Client: My target is a DUF309 domain-containing protein from Cyanobacteriota: MDENIGLDLGIEQFNRQDFYACHDTLEAVWLEANPMEKNFYQGILQIAVAHYHLSNHNWRGAVTLLGEGIRRLRNFRPHHRGVDIENLFQTSALLLQDLQAIAPEKLPQWLDQASKEQLAPQIKVESK

My starting antibody Fv is: VH: QVQLVQSGAEVKKPGSSVKVSCKASGGIFDLYYFSWVRQAPGQGLEWMGSINLILGITNYAQKFQGRVTITADESTSTAYMELSSLRSEDTAVYYCARGLNYSFKHWGQGTLVTVSS VL: DIQMTQSPSSVSASVGDRVTITCRASQGIGLKVNWYQQKPGKAPKLLIYAASTLDSGVPSRFSGSGSGTDFTLTISSLQPEDFATYYCQQSYNGVTFGQGTKVEIK

Predicted starting complex, target first:
């Protein structure tokens, strides 16, 4: 799959909360990416998988992958390949902080409250 | 492209052990659960256990607790299942399966283990 | 262990028929049900996860529904290649498979 087409599709999938599909698309891009780009694709797809685990009430999986994904994106800030990495980094870090502040058994209630506030995660494409 | 390739068929005597390998190609090995599911001749599917590579944690079905050991080797991208104290009712096809959780999107070809005297 | 009870255990149907397979969990499991197709001599194939989400490449004649304890797999217009055994599987606490439903084409 063309790298730019795969990135665009992965972002679209993420933004409609199709996190499993986002993972599959970006992993395919990651597999063929040059070594300097691998952490960019892996960082994004790990945040997608974290949200997949979150939707399945897996607190530990979500927290672990969110932290790893955030770390991999650090050096691609503020923007990379037209993606607003600063925003993704900051919103993911705030989510991680919020998750670490709750008891894991309270995760379903916390997610229900977040859904009522319509706080779905988004990846923004930067226009210059 | 994802492939799970398992080790070949085995014939074992009662009381012995078997260790089946599952080599994964394609994908980021540490993002997955690797699970072992067996199927006796003419029977349904039976989950034995899984290794959660995200957290490095194993989870075993109660029936197999104490007899099964599931491990993984990241350097070779290979998951393993070892079943001890074999008996004739352990004759089955043993599958490895991989997914982001317990939704098993990819399966190995299966390994027939025959336990007989 | 969470028990998964499928019905019917088998069904004979003609090409073009609608086939419905049900699965009941012994406790509430939310949407944490997967459905698999298995043909003789082959590994299972994932059809549906999270009760209703179709896996990529699965024909649209397959659909899943339900939540809590009662789940349904539907084949809207049975095709000759749909002759297989179908399993439900819970993913709420460990893994349990239903006993399977064999679909035979008349």
């Amino acid at each position: 799959m063309d790298e730019n087409i795969g990135l665009d599709l992965g972002i679209e999938q993420f933004n409609r909360q199709d996190f499993y599909a986002c993972h599959d698309t970006l992993e395919a891009v990651w597999l063929e990416a040059n070594p300097m780009e691998k952490n960019f694709y892996q960082g994004i797809l790990q945040i997608a998988v974290a949200h997949y685990h979150l939707s399945n009430h897996n607190w530990r999986g979500a927290v672990t992958l969110l932290g790893e994904g955030i770390r991999r994106l650090r050096n691609f800030r503020p923007h990379h390949r037209g993606v607003d990495i600063e925003n993704l980094f900051q919103t993911s870090a705030l989510l991680l902080q919020d998750l670490q502040a709750i008891a894991p058994e309270k995760l379903p209630q916390w997610l229900d409250q977040a859904s009522k506030e319509q706080l779905a995660p988004q990846i923004k494409v930067e226009s210059k | 492209q994802v492939q799970l390739v398992q080790s070949g068929a085995e014939v074992k005597k009662p009381g012995s052990s078997v260790k089946v390998s599952c080599k994964a190609s394609g994908g980021i090995f540490d993002l997955y659960y690797f699970s072992w599911v067996r199927q006796a001749p003419g029977q349904g599917l039976e989950w034995m256990g899984s290794i959660n590579l995200i957290l490095g944690i194993t989870n075993y079905a109660q029936k197999f607790q104490g007899r099964v050991t599931i491990t993984a080797d990241e350097s070779t991208s290979t998951a393993y299942m070892e079943l001890s104290s074999l008996r004739s009712e352990d004759t089955a096809v043993y599958y490895c399966a991989r997914g982001l959780n317990y939704s098993f999107k990819h399966w190995g070809q299966g390994t027939l283990v025959t336990v007989s005297s | 262990d969470i028990q998964m009870t499928q019905s019917p255990s088998s069904v004979s149907a003609s090409v073009g028929d609608r086939v419905t397979i049900t699965c009941r969990a012994s406790q509430g499991i939310g949407l944490k049900v997967n459905w698999y197709q298995q043909k003789p001599g082959k590994a299972p194939k994932l059809l549906i996860y999270a009760a209703s989400t179709l896996d990529s490449g699965v024909p649209s004649r397959f659909s899943g529904s339900g939540s809590g304890t009662d789940f349904t797999l539907t084949i809207s217009s049975l095709q000759p290649e749909d002759f297989a055994t179908y399993y439900c599987q819970q993913s709420y606490n460990g893994v349990t498979f239903g006993q399977g439903t064999k679909v035979e084409i008349k």

How does it sit?

Consultant: All structures and outcomes here are computed, with no experimental check. Numbering is sequential along each chain; HC and LC mark the antibody's heavy and light chains, and unprefixed residues are the target's.

The site is mostly helical. HC Leu100 nestles among Tyr20, His23, Val49 and Tyr52, while HC Ile28 lies against Trp30, Gln42 and Leu45. HC Tyr32 hydrogen-bonds to His23 and Glu27, and HC Ile54 covers His53, Thr64 and Leu65. This design is the first template.

Client: What is the expected binding outcome of HC Ile57→Tyr/Leu100→Tyr/Asn101→Leu?

Consultant: Greatly diminished binding is predicted. HC Ile57 only grazed Arg60, but HC Leu100 was central and HC Asn101 hydrogen-bonded to Tyr52. The mutant has no reliable pose, so the cause is uncertain.

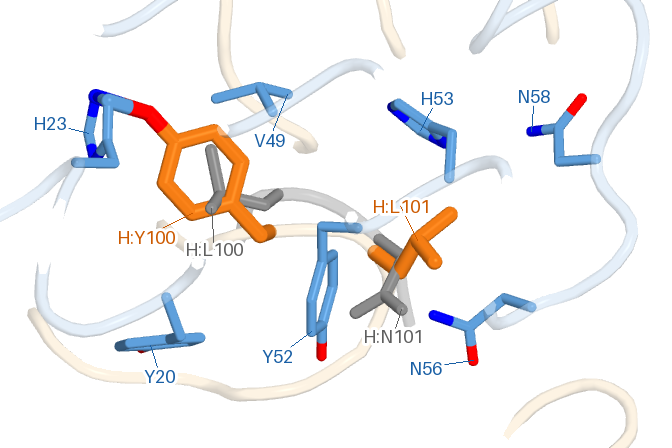
HC Leu100→Tyr/Asn101→Leu near Tyr20, His23 and Tyr52, with old side chains gray, new ones orange and target residues blue. Here and below, any dashes link polar atoms that lie close in one sampled model; the text follows the consensus of the predictions, so the two can differ.

Client: Characterise the effect of HC Arg98→Lys with LC Tyr49→Phe.

Consultant: Unfavourable: predicted binding suffers. HC position 98 loses its faint touch on Glu27, and the LC ring, lacking its hydroxyl, leaves Tyr20 and just brushes Tyr52. Either loss could matter.

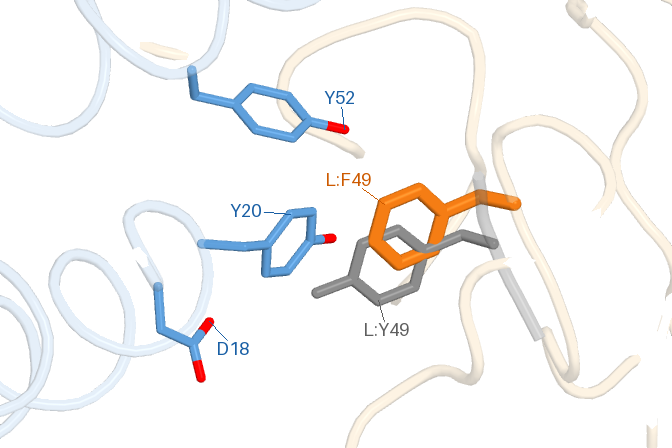
LC Tyr49→Phe with Asp18, Tyr20 and Tyr52.

Client: Will the target be bound less tightly after HC Tyr32→Gly/Leu100→Ala?

Consultant: Yes, far less tightly, the prediction says. No dependable pose emerges. Shrinking both side chains presumably strips away the packing around His23, along with hydrogen bonds to it and Glu27.

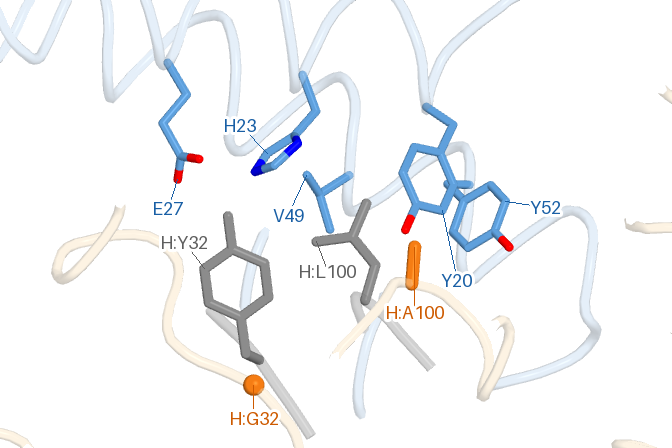
HC Tyr32→Gly/Leu100→Ala overlaid on the template's pose, near His23, Glu27 and Val49.

Client: What should I expect from HC Gly99→Ala/Leu100→Ser?

Consultant: Much weaker binding is predicted, with no settled pose. Small, polar serine seems a poor substitute for leucine among the target's rings, though adding a methyl at HC Gly99, beside Tyr20, could also interfere.

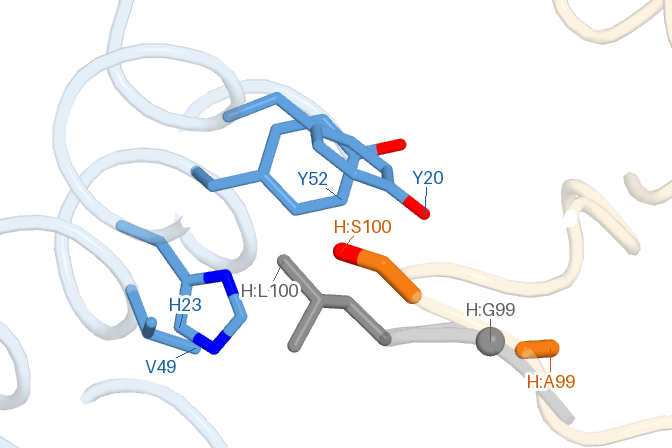
HC Gly99→Ala/Leu100→Ser overlaid on the template's pose, near Tyr20, Val49 and Tyr52.

Client: How would you characterise HC Tyr33→Asn/Leu100→Tyr?

Consultant: Strongly unfavourable in the prediction, again without a trustworthy pose. HC Tyr33 only skimmed His53 and Asn58, so I suspect the loss of HC Leu100, though it isn't changed alone.

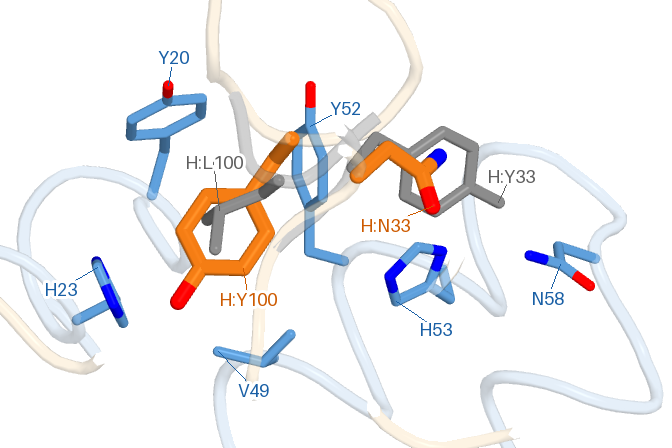
HC Tyr33→Asn/Leu100→Tyr overlaid on the template's pose, near Tyr20, Tyr52 and His53.

Client: Does binding loosen with HC Tyr32→His and LC Thr53→Ser?

Consultant: No, it is predicted to tighten greatly, and this becomes the template. HC His32 keeps the hydrogen bond and packing with His23 but releases Glu27, which now forms a salt bridge with HC Arg98. The smaller ring may make room for that pairing. LC position 53 has no stable contact before or after, though its contribution cannot be excluded.

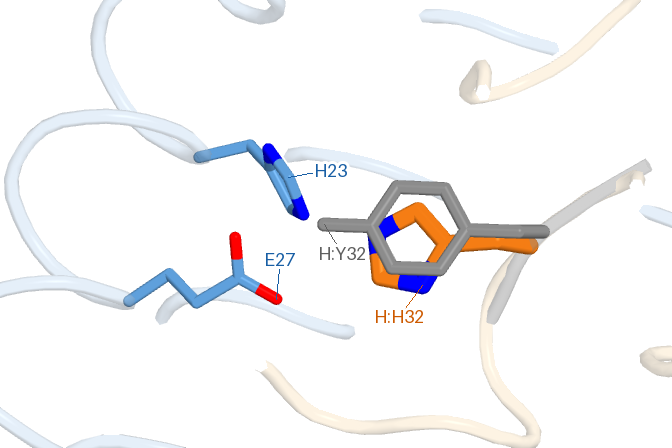
HC Tyr32→His with His23 and Glu27.

Client: What is the likely outcome of HC Asn101→Met/Ser103→Val?

Consultant: Improved binding is predicted, so both mutations carry forward. HC Met101 trades a hydrogen bond to Tyr52 for packing across Tyr52, His53 and Asn56. HC Val103 rests against Tyr20, replacing a backbone hydrogen bond. Broader nonpolar coverage plausibly outweighs these losses and that of HC Leu100's backbone bond to His53.

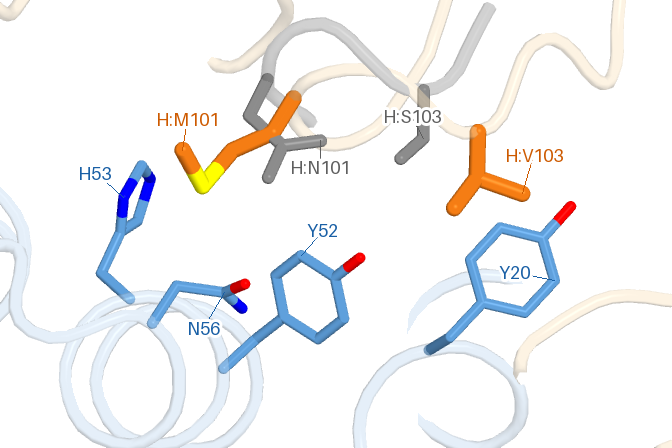
HC Asn101→Met/Ser103→Val with Tyr20, Tyr52, His53 and Asn56.

Client: Characterise LC Tyr49→Leu/Asp55→Phe.

Consultant: Neutral: modelled binding is essentially unaltered, so the template stays. LC Leu49 gives up tyrosine's hydrogen bond to Asp18 and most contact with Tyr20. LC Phe55 picks up Tyr20 and removes a negative charge near Asp24. The effects may cancel.

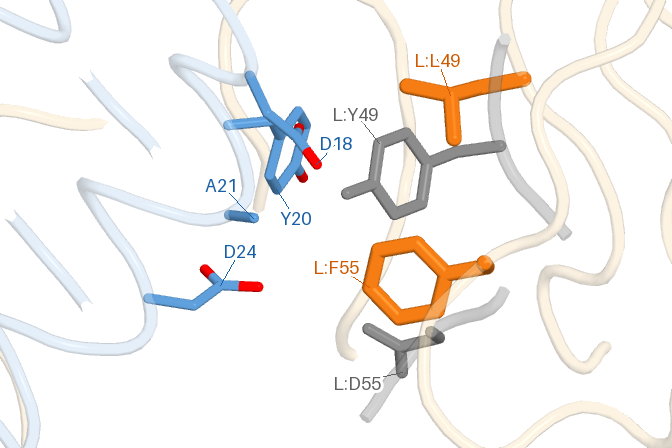
LC Tyr49→Leu/Asp55→Phe with Asp18, Tyr20 and Asp24.

Client: Is the target held less tightly after HC Ile57→Glu/Lys105→Gly with LC Asp55→Gln?

Consultant: No, more tightly by prediction, making this the template. HC position 57 goes from no lasting contact to a salt bridge with Arg60. Neutral LC Gln55 should ease repulsion from Asp24, and HC Lys105 was by now only grazing Tyr20 and Asp24. HC Tyr33 and HC Ile54 also settle against His53. Better charge matching is a plausible explanation, but the credit can't be divided.

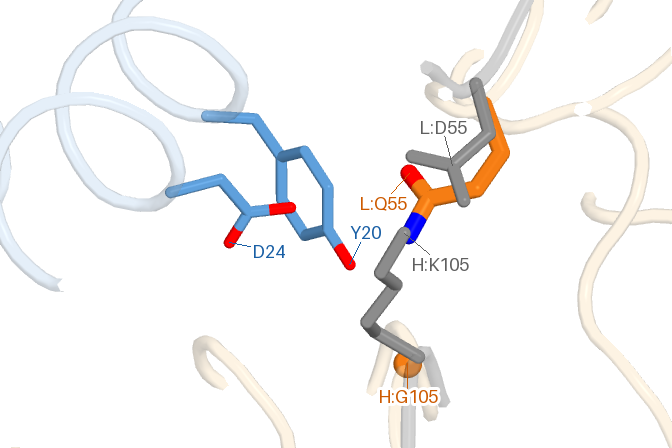
LC Asp55→Gln and HC Lys105→Gly with Tyr20 and Asp24.

Client: What do you expect of HC Gly26→Asp/Gly27→Arg?

Consultant: Binding is expected to diminish. The glycines lightly touched Leu31, Glu27 and Trp30. Now HC Asp26 puts negative charge near Glu27, and HC Arg27 finds no partner. HC Ile28 loses its backbone bond to Glu27 and its contact with Leu45, suggesting a disturbed loop.

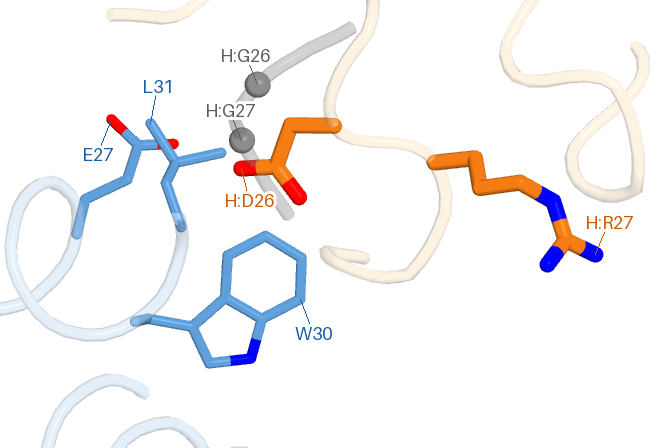
HC Gly26→Asp/Gly27→Arg near Glu27, Trp30 and Leu31, with the earlier binder overlaid on the new pose.

Client: Describe the effect of HC Tyr33→Asn with LC Tyr49→Val.

Consultant: Unfavourable: computed binding suffers. HC Asn33 no longer reaches His53, and LC Val49 hardly meets Tyr20. LC Ser53 takes over the hydrogen bond to Asp18, but apparently cannot make up for the missing rings.

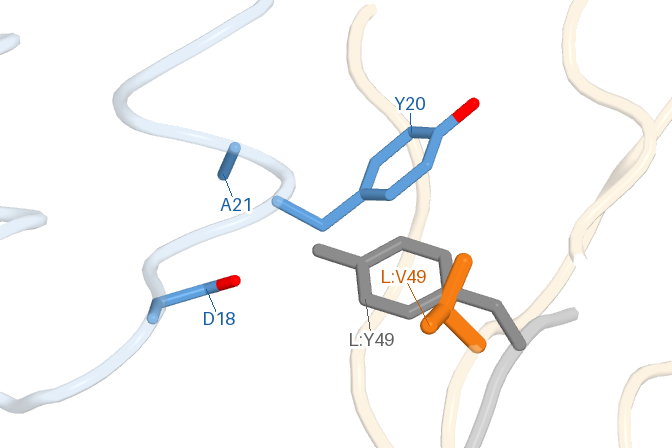
LC Tyr49→Val with Asp18, Tyr20 and Ala21.

Client: Will binding weaken after HC Gly26→Trp/His32→Ser/Leu100→Tyr?

Consultant: Yes, the predicted drop is large. HC Trp26 gains packing on Leu31, but HC Ser32 loses His23. HC Tyr100 touches the same residues as leucine, so simple failure to fit is not evident. Its bulk may shift its neighbours, since HC Ile54 leaves Thr64 and HC Met101 leaves Asn58.

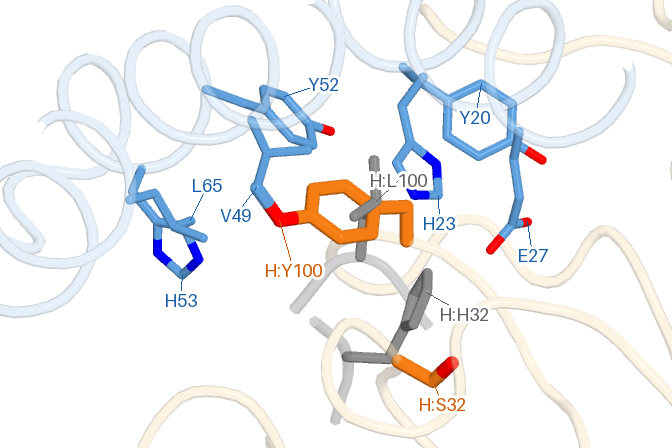
HC His32→Ser/Leu100→Tyr with Tyr20, His23, Val49 and Tyr52.

Client: What is the outlook for HC Tyr33→Phe/Val103→Trp?

Consultant: Weaker binding is predicted. HC Phe33 still lies against His53, while HC Trp103 keeps Tyr20 and adds packing and a hydrogen bond with Tyr52. These contacts don't explain the decline.

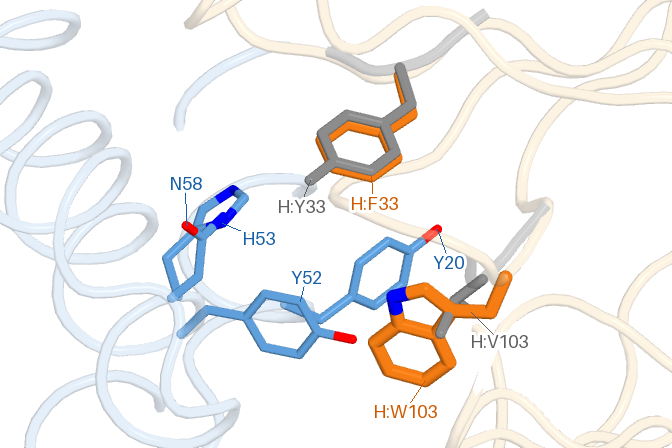
HC Tyr33→Phe/Val103→Trp with Tyr20, Tyr52 and His53.

Client: Characterise HC His32→Phe/Val103→Thr.

Consultant: Neutral: predicted binding barely moves, and the template stands. HC Phe32 cannot hydrogen-bond to His23, but presses against it and Glu27. HC Thr103, shaped like valine, keeps Tyr20 and adds a hydrogen bond to Tyr52. A ring at HC position 32 may matter more than its hydrogen bond.

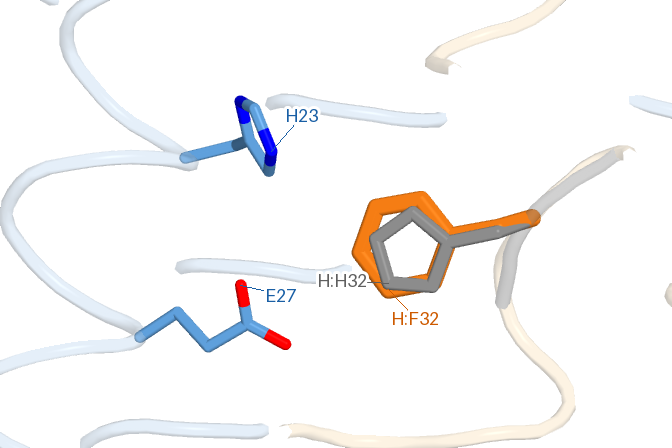
HC His32→Phe with His23 and Glu27.

Client: Is the target bound less tightly after HC Asn52→Val/Met101→Asp?

Consultant: No, about equally tightly in the prediction. HC position 52 stays off the target. HC Asp101 exchanges methionine's broad coverage for a hydrogen bond and packing with Tyr52 alone. HC Leu55 gains a backbone bond to Arg60, perhaps offsetting lost packing on His53 and Thr64.

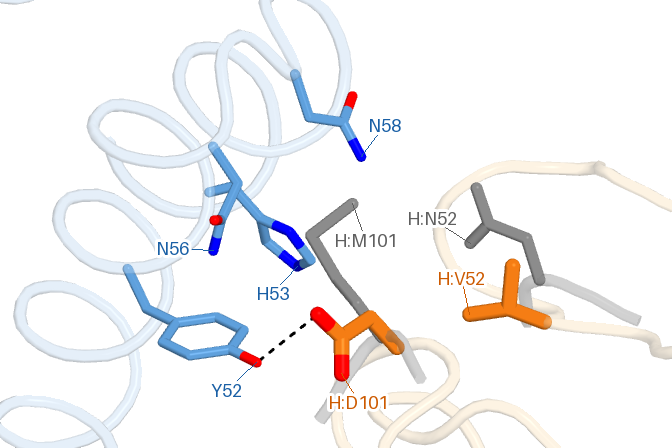
HC Asn52→Val/Met101→Asp with Tyr52, His53, Asn56 and Asn58.

Client: What is expected from HC Met101→Asp with LC Ile29→Val?

Consultant: Modelled binding is about unchanged. LC position 29 makes no firm contact either way. HC Asp101 again hydrogen-bonds to Tyr52, and HC Leu100 regains its backbone bond to His53. Polar contacts here seem able to stand in for methionine's packing.

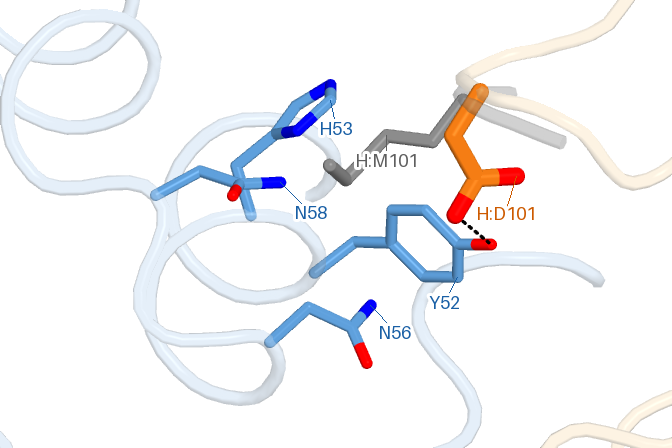
HC Met101→Asp with Tyr52, His53, Asn56 and Asn58.

Client: Which design comes out best?

Consultant: The template carrying HC Tyr32→His/Ile57→Glu/Asn101→Met/Ser103→Val/Lys105→Gly and LC Thr53→Ser/Asp55→Gln. It is predicted to bind far better than the start, with a confidently modelled interface.

Its sequence is: VH: QVQLVQSGAEVKKPGSSVKVSCKASGGIFDLHYFSWVRQAPGQGLEWMGSINLILGETNYAQKFQGRVTITADESTSTAYMELSSLRSEDTAVYYCARGLMYVFGHWGQGTLVTVSS VL: DIQMTQSPSSVSASVGDRVTITCRASQGIGLKVNWYQQKPGKAPKLLIYAASSLQSGVPSRFSGSGSGTDFTLTISSLQPEDFATYYCQQSYNGVTFGQGTKVEIK

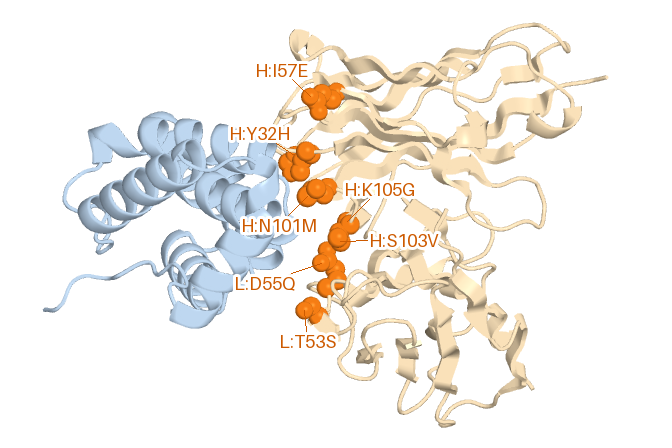
The final complex, with the target pale blue, the binder pale orange and side chains that differ from the start as orange spheres.

Client: So what does this target want from a binder?

Consultant: The predictions favour leucine at HC 100, among Tyr20, His23, Val49 and Tyr52; every mutant replacing it fares much worse, though always alongside other mutations. They favour a ring at HC 32 against His23, either histidine or phenylalanine, and retain HC Ile28 and HC Ile54 as nonpolar anchors.

Around these, they favour complementary charges, HC Arg98 for Glu27 and HC Glu57 for Arg60, with neutral LC 55 near Asp24. HC 101 accepts methionine or aspartate against Tyr52, and HC 103 a compact valine or threonine against Tyr20. Tyrosines at HC 33 and LC 49 remain the safer choices.

With the caveat that mutations come in groups, the predictions argue against tiny side chains at HC 32, tryptophan at HC 103, replacing the glycines at HC 26 and 27, and placing acids beside the target's Asp24 or Glu27.